# Shaping a minibinder against FliS

A phenylalanine sits on a loop near the N-terminus of FliS, a flagellar secretion chaperone from Alphaproteobacteria. It marks a site that is otherwise mostly helical, with a mix of oily and charged side chains.

Target sequence: MSNGEKLDSLFLVDNKEATVGAINNIKKIIKLTLDQIEQLKSEKVHNSKSIELCQNTIKNLYMLINTIDKERNTTISKDLDYLYKHCLFAVVRVRDHKDFDFLDGCIQILSDITEGWDRVGSAVKKAPAFG

Starting binder: PPPPFLRLIRRGREYRRELEALRDAGGDDEEIEERIEEMLEEIREEMEDSDDEYFVFIFIAFLFN

Here is the predicted structure of the unmutated complex.
């Protein structure tokens, strides 16, 4: 495959606006998830409201997992799947076991992923039109 | 050990900081370009796994954006 065809798999060159929109939607979900996890960490309580927060966080993590193009089975898609599932595990530990110890790792992971998508989104916006 | 994608993001952040510092110290375009070429070679060696072209594109996104 040529380099141009591999780039198409990440950044649908024939529609940059749709690609940037998809990236922005993913970043929005990650930021909501980050806020939820930071709230769980800072409040460090286990009651009906914090359990509801866990459930909403889990929903957002499943939405992120569903954004992954599993058909390509790339190193990036495998890594994202693994990382989001690690965050699921961490939030389930809060919900089911009152265990907050894994949340710092989730915050670092999601922050790193957000920066990655920020840089990719900026690069797609600047990419020349595919001829 | 962190998965390759996470290592790439963290290395990209470190390299971006290095380029910013080089520019702040008065590095000219030629010095910047030479350092970028070295960074690309370093990351190719560090990221030995498949999908090198995708990783290089993401890495370039860090350096220029």
């Amino acid at each position: 495959m040529s380099n141009g065809e591999k780039l198409d798999s990440l950044f649908l060159v024939d529609n940059k606006e749709a690609t940037v929109g998809a990236i922005n939607n993913i970043k929005k979900i990650i930021k909501l998830t980050l806020d939820q996890i930071e709230q769980l960490k800072s409040e460090k309580v286990h009651n009906s409201k914090s359990i509801e927060l866990c459930q909403n966080t889990i929903k957002n993590l499943y939405m992120l997992i569903n954004t992954i193009d599993k058909e390509r089975n790339t190193t990036i898609s495998k890594d994202l799947d693994y990382l989001y599932k690690h965050c699921l595990f961490a939030v389930v530990r809060v919900r089911d076991h009152k265990d907050f110890d894994f949340l710092d790792g989730c915050i670092q992971i999601l922050s790193d992923i957000t920066e990655g998508w920020d840089r990719v989104g900026s690069a797609v916006k600047k990419a020349p039109a595919f001829g | 050990p962190p998965p390759p994608f996470l290592r790439l993001i963290r290395r990209g952040r470190e390299y971006r900081r290095e380029l910013e510092a080089l520019r702040d110290a008065g590095g000219d375009d030629e010095e910047i370009e030479e350092r970028i070429e070295e960074m690309l070679e370093e990351i190719r060696e560090e990221m030995e796994d498949s999908d090198d072209e995708y990783f290089v594109f993401i890495f370039i996104a860090f350096l220029f954006n």

All structures here are models, and every effect on binding is computed from them rather than measured. Edits are always to the binder, and each mutant is compared with the working design, the best one so far.

## The binder's first and third helices

What do F57G and I58V do in helix 3?

Prediction: The pair is computed to be unfavorable, so the starting design stays. Both edits remove hydrophobic bulk, but neither binder can be placed reliably on FliS, so contacts cannot explain the difference.

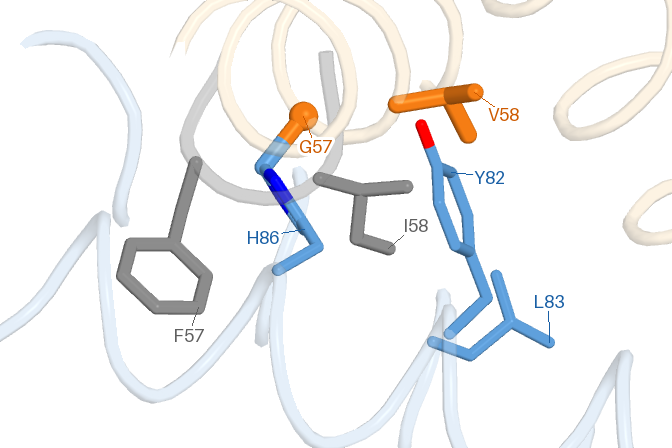
F57G and I58V near target Y82, L83 and H86, with the old binder laid onto the new pose, old side chains gray, new ones orange and target residues blue. These views use one predicted model apiece and draw its polar contacts as dashes; some don't hold up in repeat predictions, and the text doesn't count them.

What if F5L in helix 1 joins Y54D and F64R in helix 3?

Prediction: This mutant is computed to be strongly favorable and becomes the working design. A defined pose emerges. Binder L5 rests against target D79 and L80, with a backbone hydrogen bond to D79. Binder D54 meets target I76, and binder R64 grazes target K126. Leucine may fit this helical surface better than a rigid ring, though no single edit can take the credit.

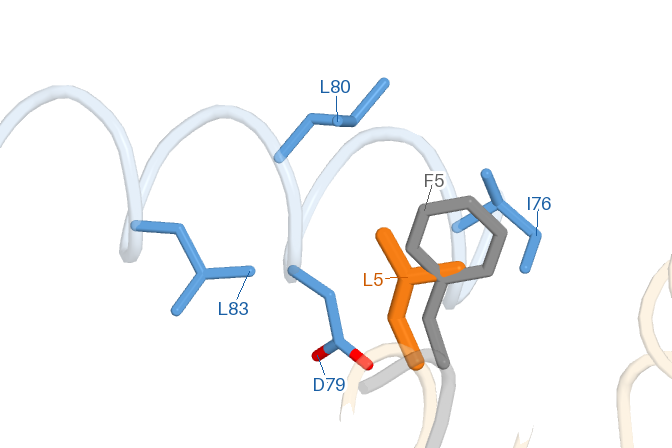
F5L beside target I76, D79, L80 and L83.

How do R11F in helix 1 and F57G in helix 3 fare?

Prediction: They are computed to be strongly unfavorable and are dropped. Binder R11 has no lasting partner, while F57 lies against target L10, F11 and V120. The mutant has no reliable pose. Losing that oily contact could matter, as could replacing a charge with an aromatic ring.

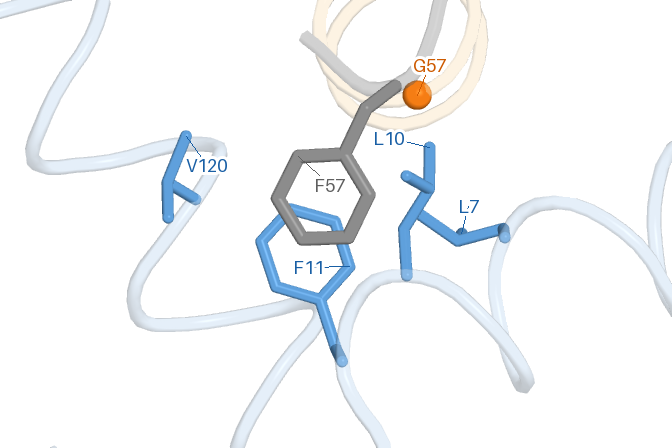
F57G near target L7, L10, F11 and V120.

What comes of I9V in helix 1 with F62V in helix 3?

Prediction: The computed effect is strongly unfavorable, and neither edit is kept. Binder I9 touches target D112, and binder F62 covers target E115, G116 and R119. With the valines, the pose becomes uncertain. A glycine leaves room on a helix face for a large ring, and valine may be too short to fill it.

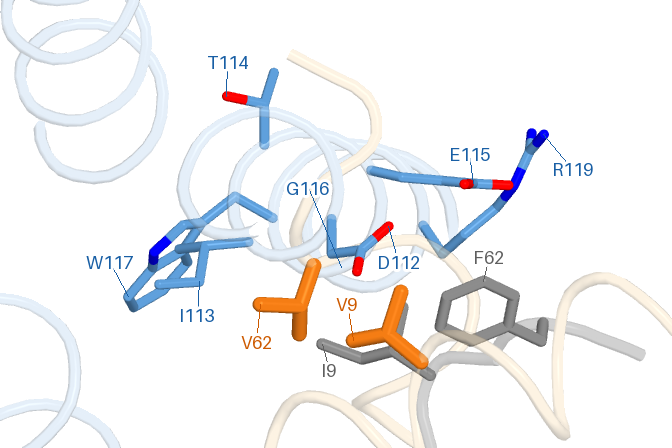
I9V and F62V laid onto the earlier pose, near target D112, E115, G116 and R119.

## Around the target's C-terminal helix

What follows from L8V and R13K in helix 1?

Prediction: Together they are computed to be favorable, and both carry forward. Binder position 8 makes no sustained contact either way. Binder K13 keeps the arginine's salt bridges to target D112 and E115 and also settles against E115. Lysine may fit this acidic pair more closely, although its effect is not isolated.

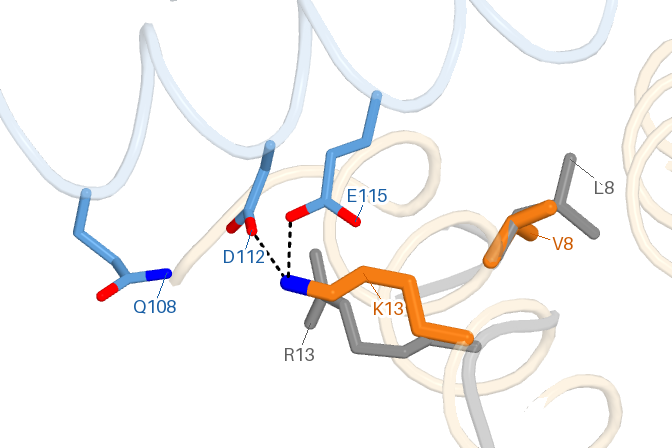
L8V and R13K with target Q108, D112 and E115.

What about L6N in helix 1 and E37A in helix 2?

Prediction: Computed to be strongly unfavorable, this mutant is set aside. Binder L6 nestles against target L83, I109 and D112, whereas binder E37 only brushes target N3. The mutant cannot be placed with confidence, plausibly because polar asparagine suits that largely oily patch poorly.

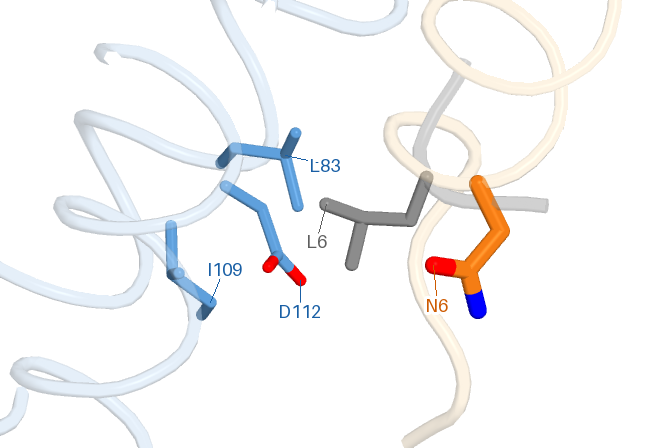
L6N beside target L83, I109 and D112.

How does the binder respond to R10N in helix 1 and N65D at its C-terminus?

Prediction: The result is computed to be strongly unfavorable, so the working design stands. Binder R10 forms a salt bridge with target D112. Binder N65 makes a backbone hydrogen bond to target R119 and touches S122 and A123. The mutant lacks a dependable pose, perhaps because it loses a positive charge and gains a negative one along a partly acidic helix.

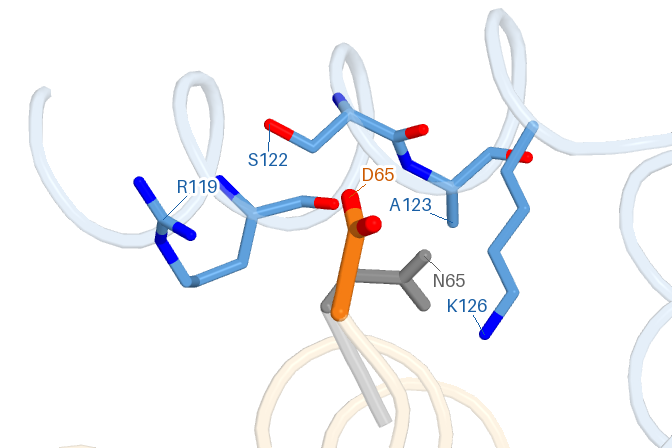
N65D laid onto the earlier pose, near target R119, S122, A123 and K126.

And K13N in helix 1, E37T in helix 2 and terminal N65W?

Prediction: These are also computed to be strongly unfavorable and are discarded. No clear pose remains. Asparagine cannot reproduce the salt bridges from binder K13 to target D112 and E115, and tryptophan may crowd the spot beside target S122 and A123. Binder E37 has only a glancing contact to lose.

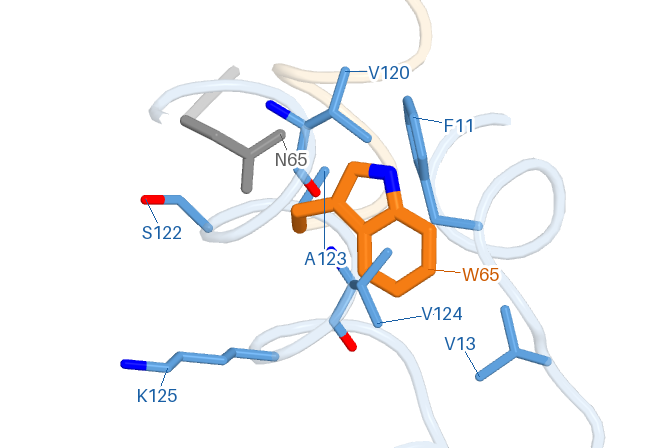
N65W laid onto the earlier pose, near target F11, V120, S122 and A123.

## The target's loop, its middle helix and the binder's outer surface

What happens with F55L and I58V in helix 3?

Prediction: The pair is computed to be favorable and enters the working design. Binder L55 keeps the ring's contacts with target T75 and I76, while position 58 moves from target I76 to F11 and V120. Binder P4 now touches target T75, and binder D52 and D54 gain hydrogen bonds to target T75 and S9, respectively. Binder L6 loses target L83, and binder I60 and A61 lose target F11. The smaller side chains seem to let the helix reseat.

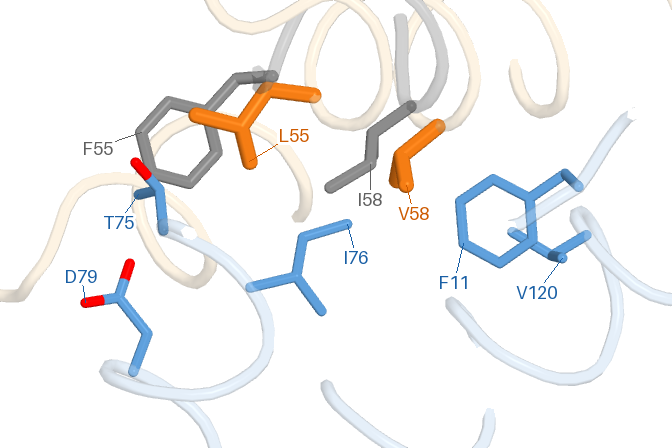
F55L and I58V among target F11, T75, I76 and V120.

What do Y15K, R44Q and E53S do, one in each helix?

Prediction: They are computed to be about neutral and are not adopted. None of these positions holds a target contact before or after, which probably explains the indifference. Elsewhere, binder L6 regains target L83 and binder F57 loses target L12.

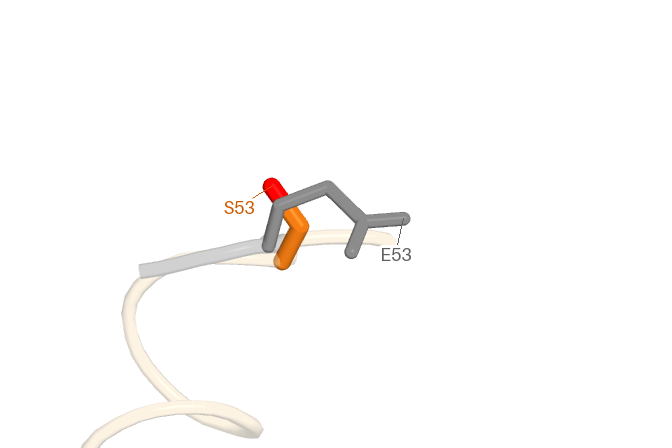
E53S, with no target residue close enough to draw.

How do L5I in helix 1 and D52E in the loop before helix 3 fare?

Prediction: This mutant is computed to be unfavorable and is left behind. Binder I5 keeps the leucine's contacts with target D79 but loses I76 and L80. Binder E52 gives up the hydrogen bond to target T75, binder D54 switches from target S9 to T75, and binder P4 loses its contact. Both edits conserve chemistry, so branching and length are the likely issues.

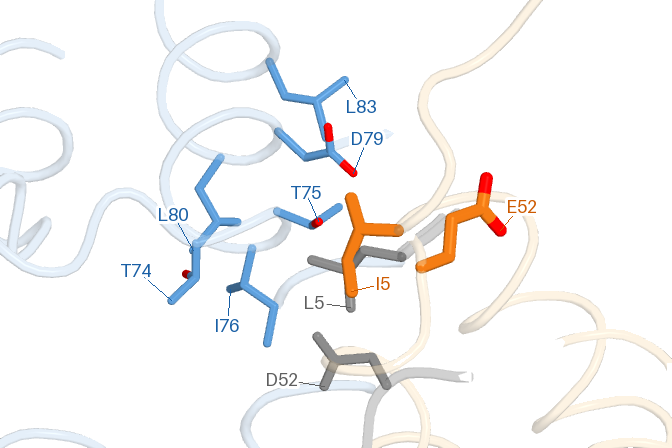
L5I and D52E near target T75, I76, D79 and L80.

What is the effect of E46M in helix 2 with E53S in helix 3?

Prediction: Little change is computed, and the working design stays. Neither position engages FliS steadily in either form, so these charges appear dispensable. Binder V58 loses its contact with target F11 at no evident cost.

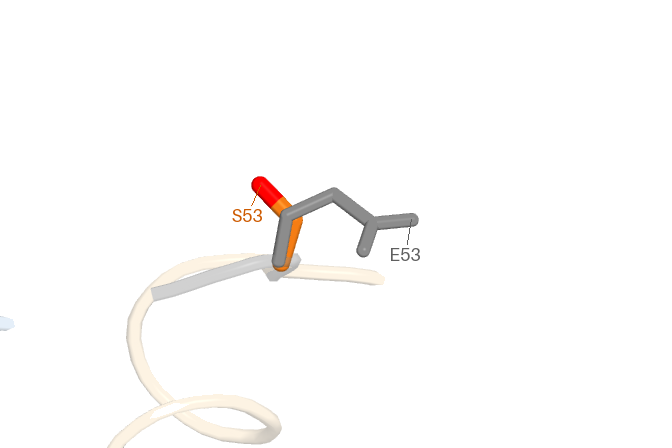
E53S, without any target residue in drawing range.

What if helix 1 takes L5K and R10Y?

Prediction: The combination is computed to be strongly unfavorable and is rejected. Its pose is unresolved. Lysine puts a charge where binder L5 meets the oily target residues I76 and L80, and tyrosine removes the salt bridge from binder R10 to target D112. Either could be responsible.

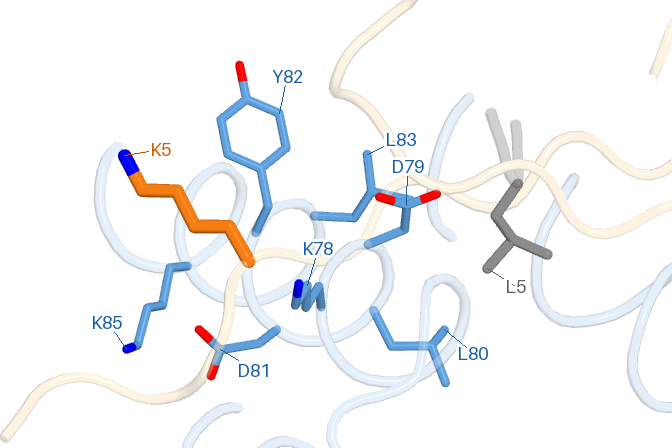
L5K laid onto the earlier pose, near target D79, L80, Y82 and L83.

What about P1S at the N-terminus, with R17K and D24A in helix 1?

Prediction: The computed outcome is essentially unchanged, and none is retained. Old and new side chains alike lack a stable target partner, suggesting tolerant positions. Binder L6 picks up target L83, while binder F57 lets go of target L12.

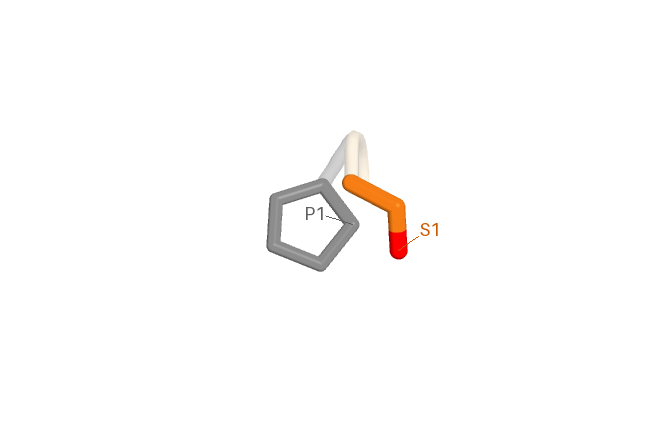
P1S, with no target residue near enough to show.

What comes of L19I in helix 1 with E53S and F57G in helix 3?

Prediction: This mutant is computed to be about neutral and is not taken forward. Binder positions 19 and 53 make no lasting contact either way. Binder F57 lies against target F11, L12, A123 and V124, whereas glycine merely skims F11. Binder D54 also loses its hydrogen bond to target S9 and its packing against L10. The contacts do not explain why these losses cost so little.

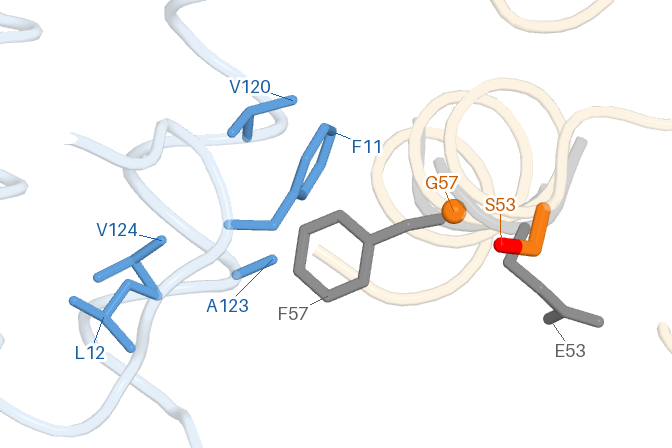
F57G and E53S with target F11, L12, V120, A123 and V124.

How do L5I and R16M in helix 1 combine with L55I in helix 3?

Prediction: They are computed to be strongly unfavorable and are dropped. Methionine removes a like-charge pairing between binder R16 and target R119, yet the mutant has no trustworthy pose. Binder L5 and L55 both touch target I76, and isoleucine, which branches nearer the backbone, may fit poorly there. The arginine's own packing against target R119 may also count.

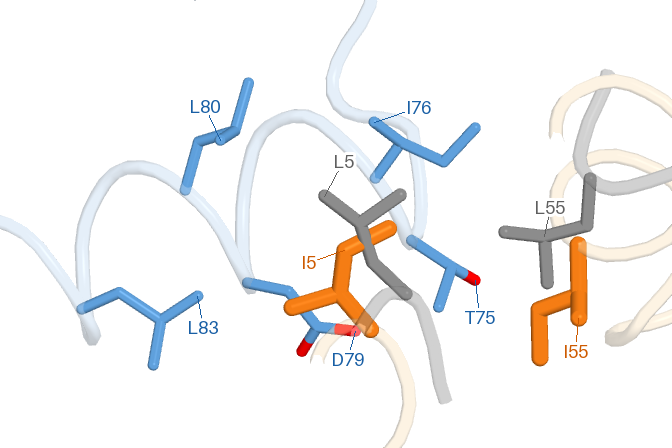
L5I and L55I near target T75, I76, D79 and L80.

What do L5Y in helix 1 and F57I in helix 3 do?

Prediction: A strongly unfavorable effect is computed, and the working design stays. The mutant cannot be placed reliably. Tyrosine may be too bulky where binder L5 meets target I76, D79 and L80. Binder position 57, beside target F11 and L12, tolerates glycine in this working design, so position 5 is the likelier cause, though isoleucine could bring its own misfit.

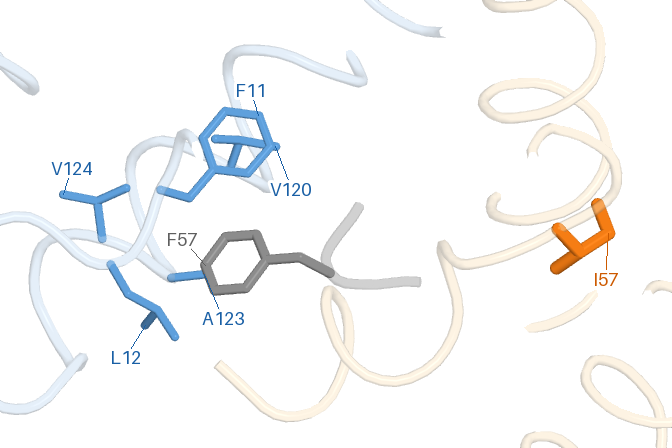
F57I laid onto the earlier pose, near target F11, L12, V120, A123 and V124.

## The whole interface

The best design carries F5L, L8V, R13K, Y54D, F55L, I58V and F64R. It is computed to be far more favorable than the start, with a confidently modelled interface.

Final binder: PPPPLLRVIRRGKEYRRELEALRDAGGDDEEIEERIEEMLEEIREEMEDSDDEDLVFVFIAFLRN

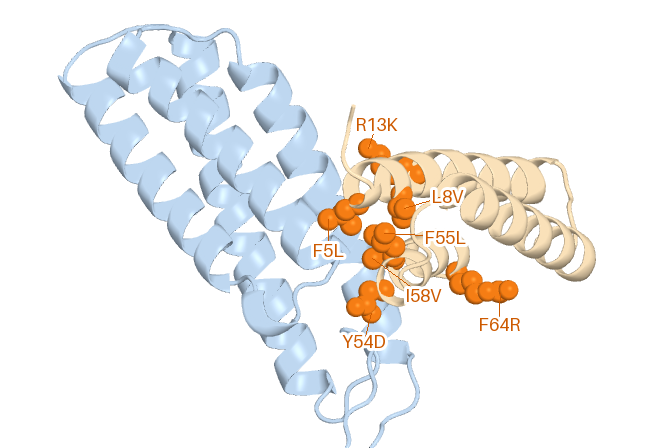
The final complex, with the target pale blue, the binder pale orange and side chains that differ from the start as orange spheres.

On binder helix 1, the predictions favor leucine at position 5, against target I76, D79 and L80, and hydrophobic side chains at binder positions 6 and 9. They also favor positive charges, R10 and K13, facing the acidic patch of target D112 and E115.

Around helix 3, they favor aspartates at 52 and 54 for hydrogen bonds to target T75 and S9. Modest aliphatic side chains suit binder positions 55 and 58, with leucine against target I76 and valine against target F11 and V120. A ring at binder position 62 covers target G116, and a terminal asparagine reaches target R119 and K126. Binder F57 appears replaceable by glycine in the final setting, despite its broad contact.

The predictions argue against isoleucine, aromatic or charged residues at binder position 5, a polar residue at 6, shrinking 9 and 62, removing the charge at 10 or 13, and aspartate or tryptophan at 65. Since every mutant combines edits, each of these preferences remains an inference.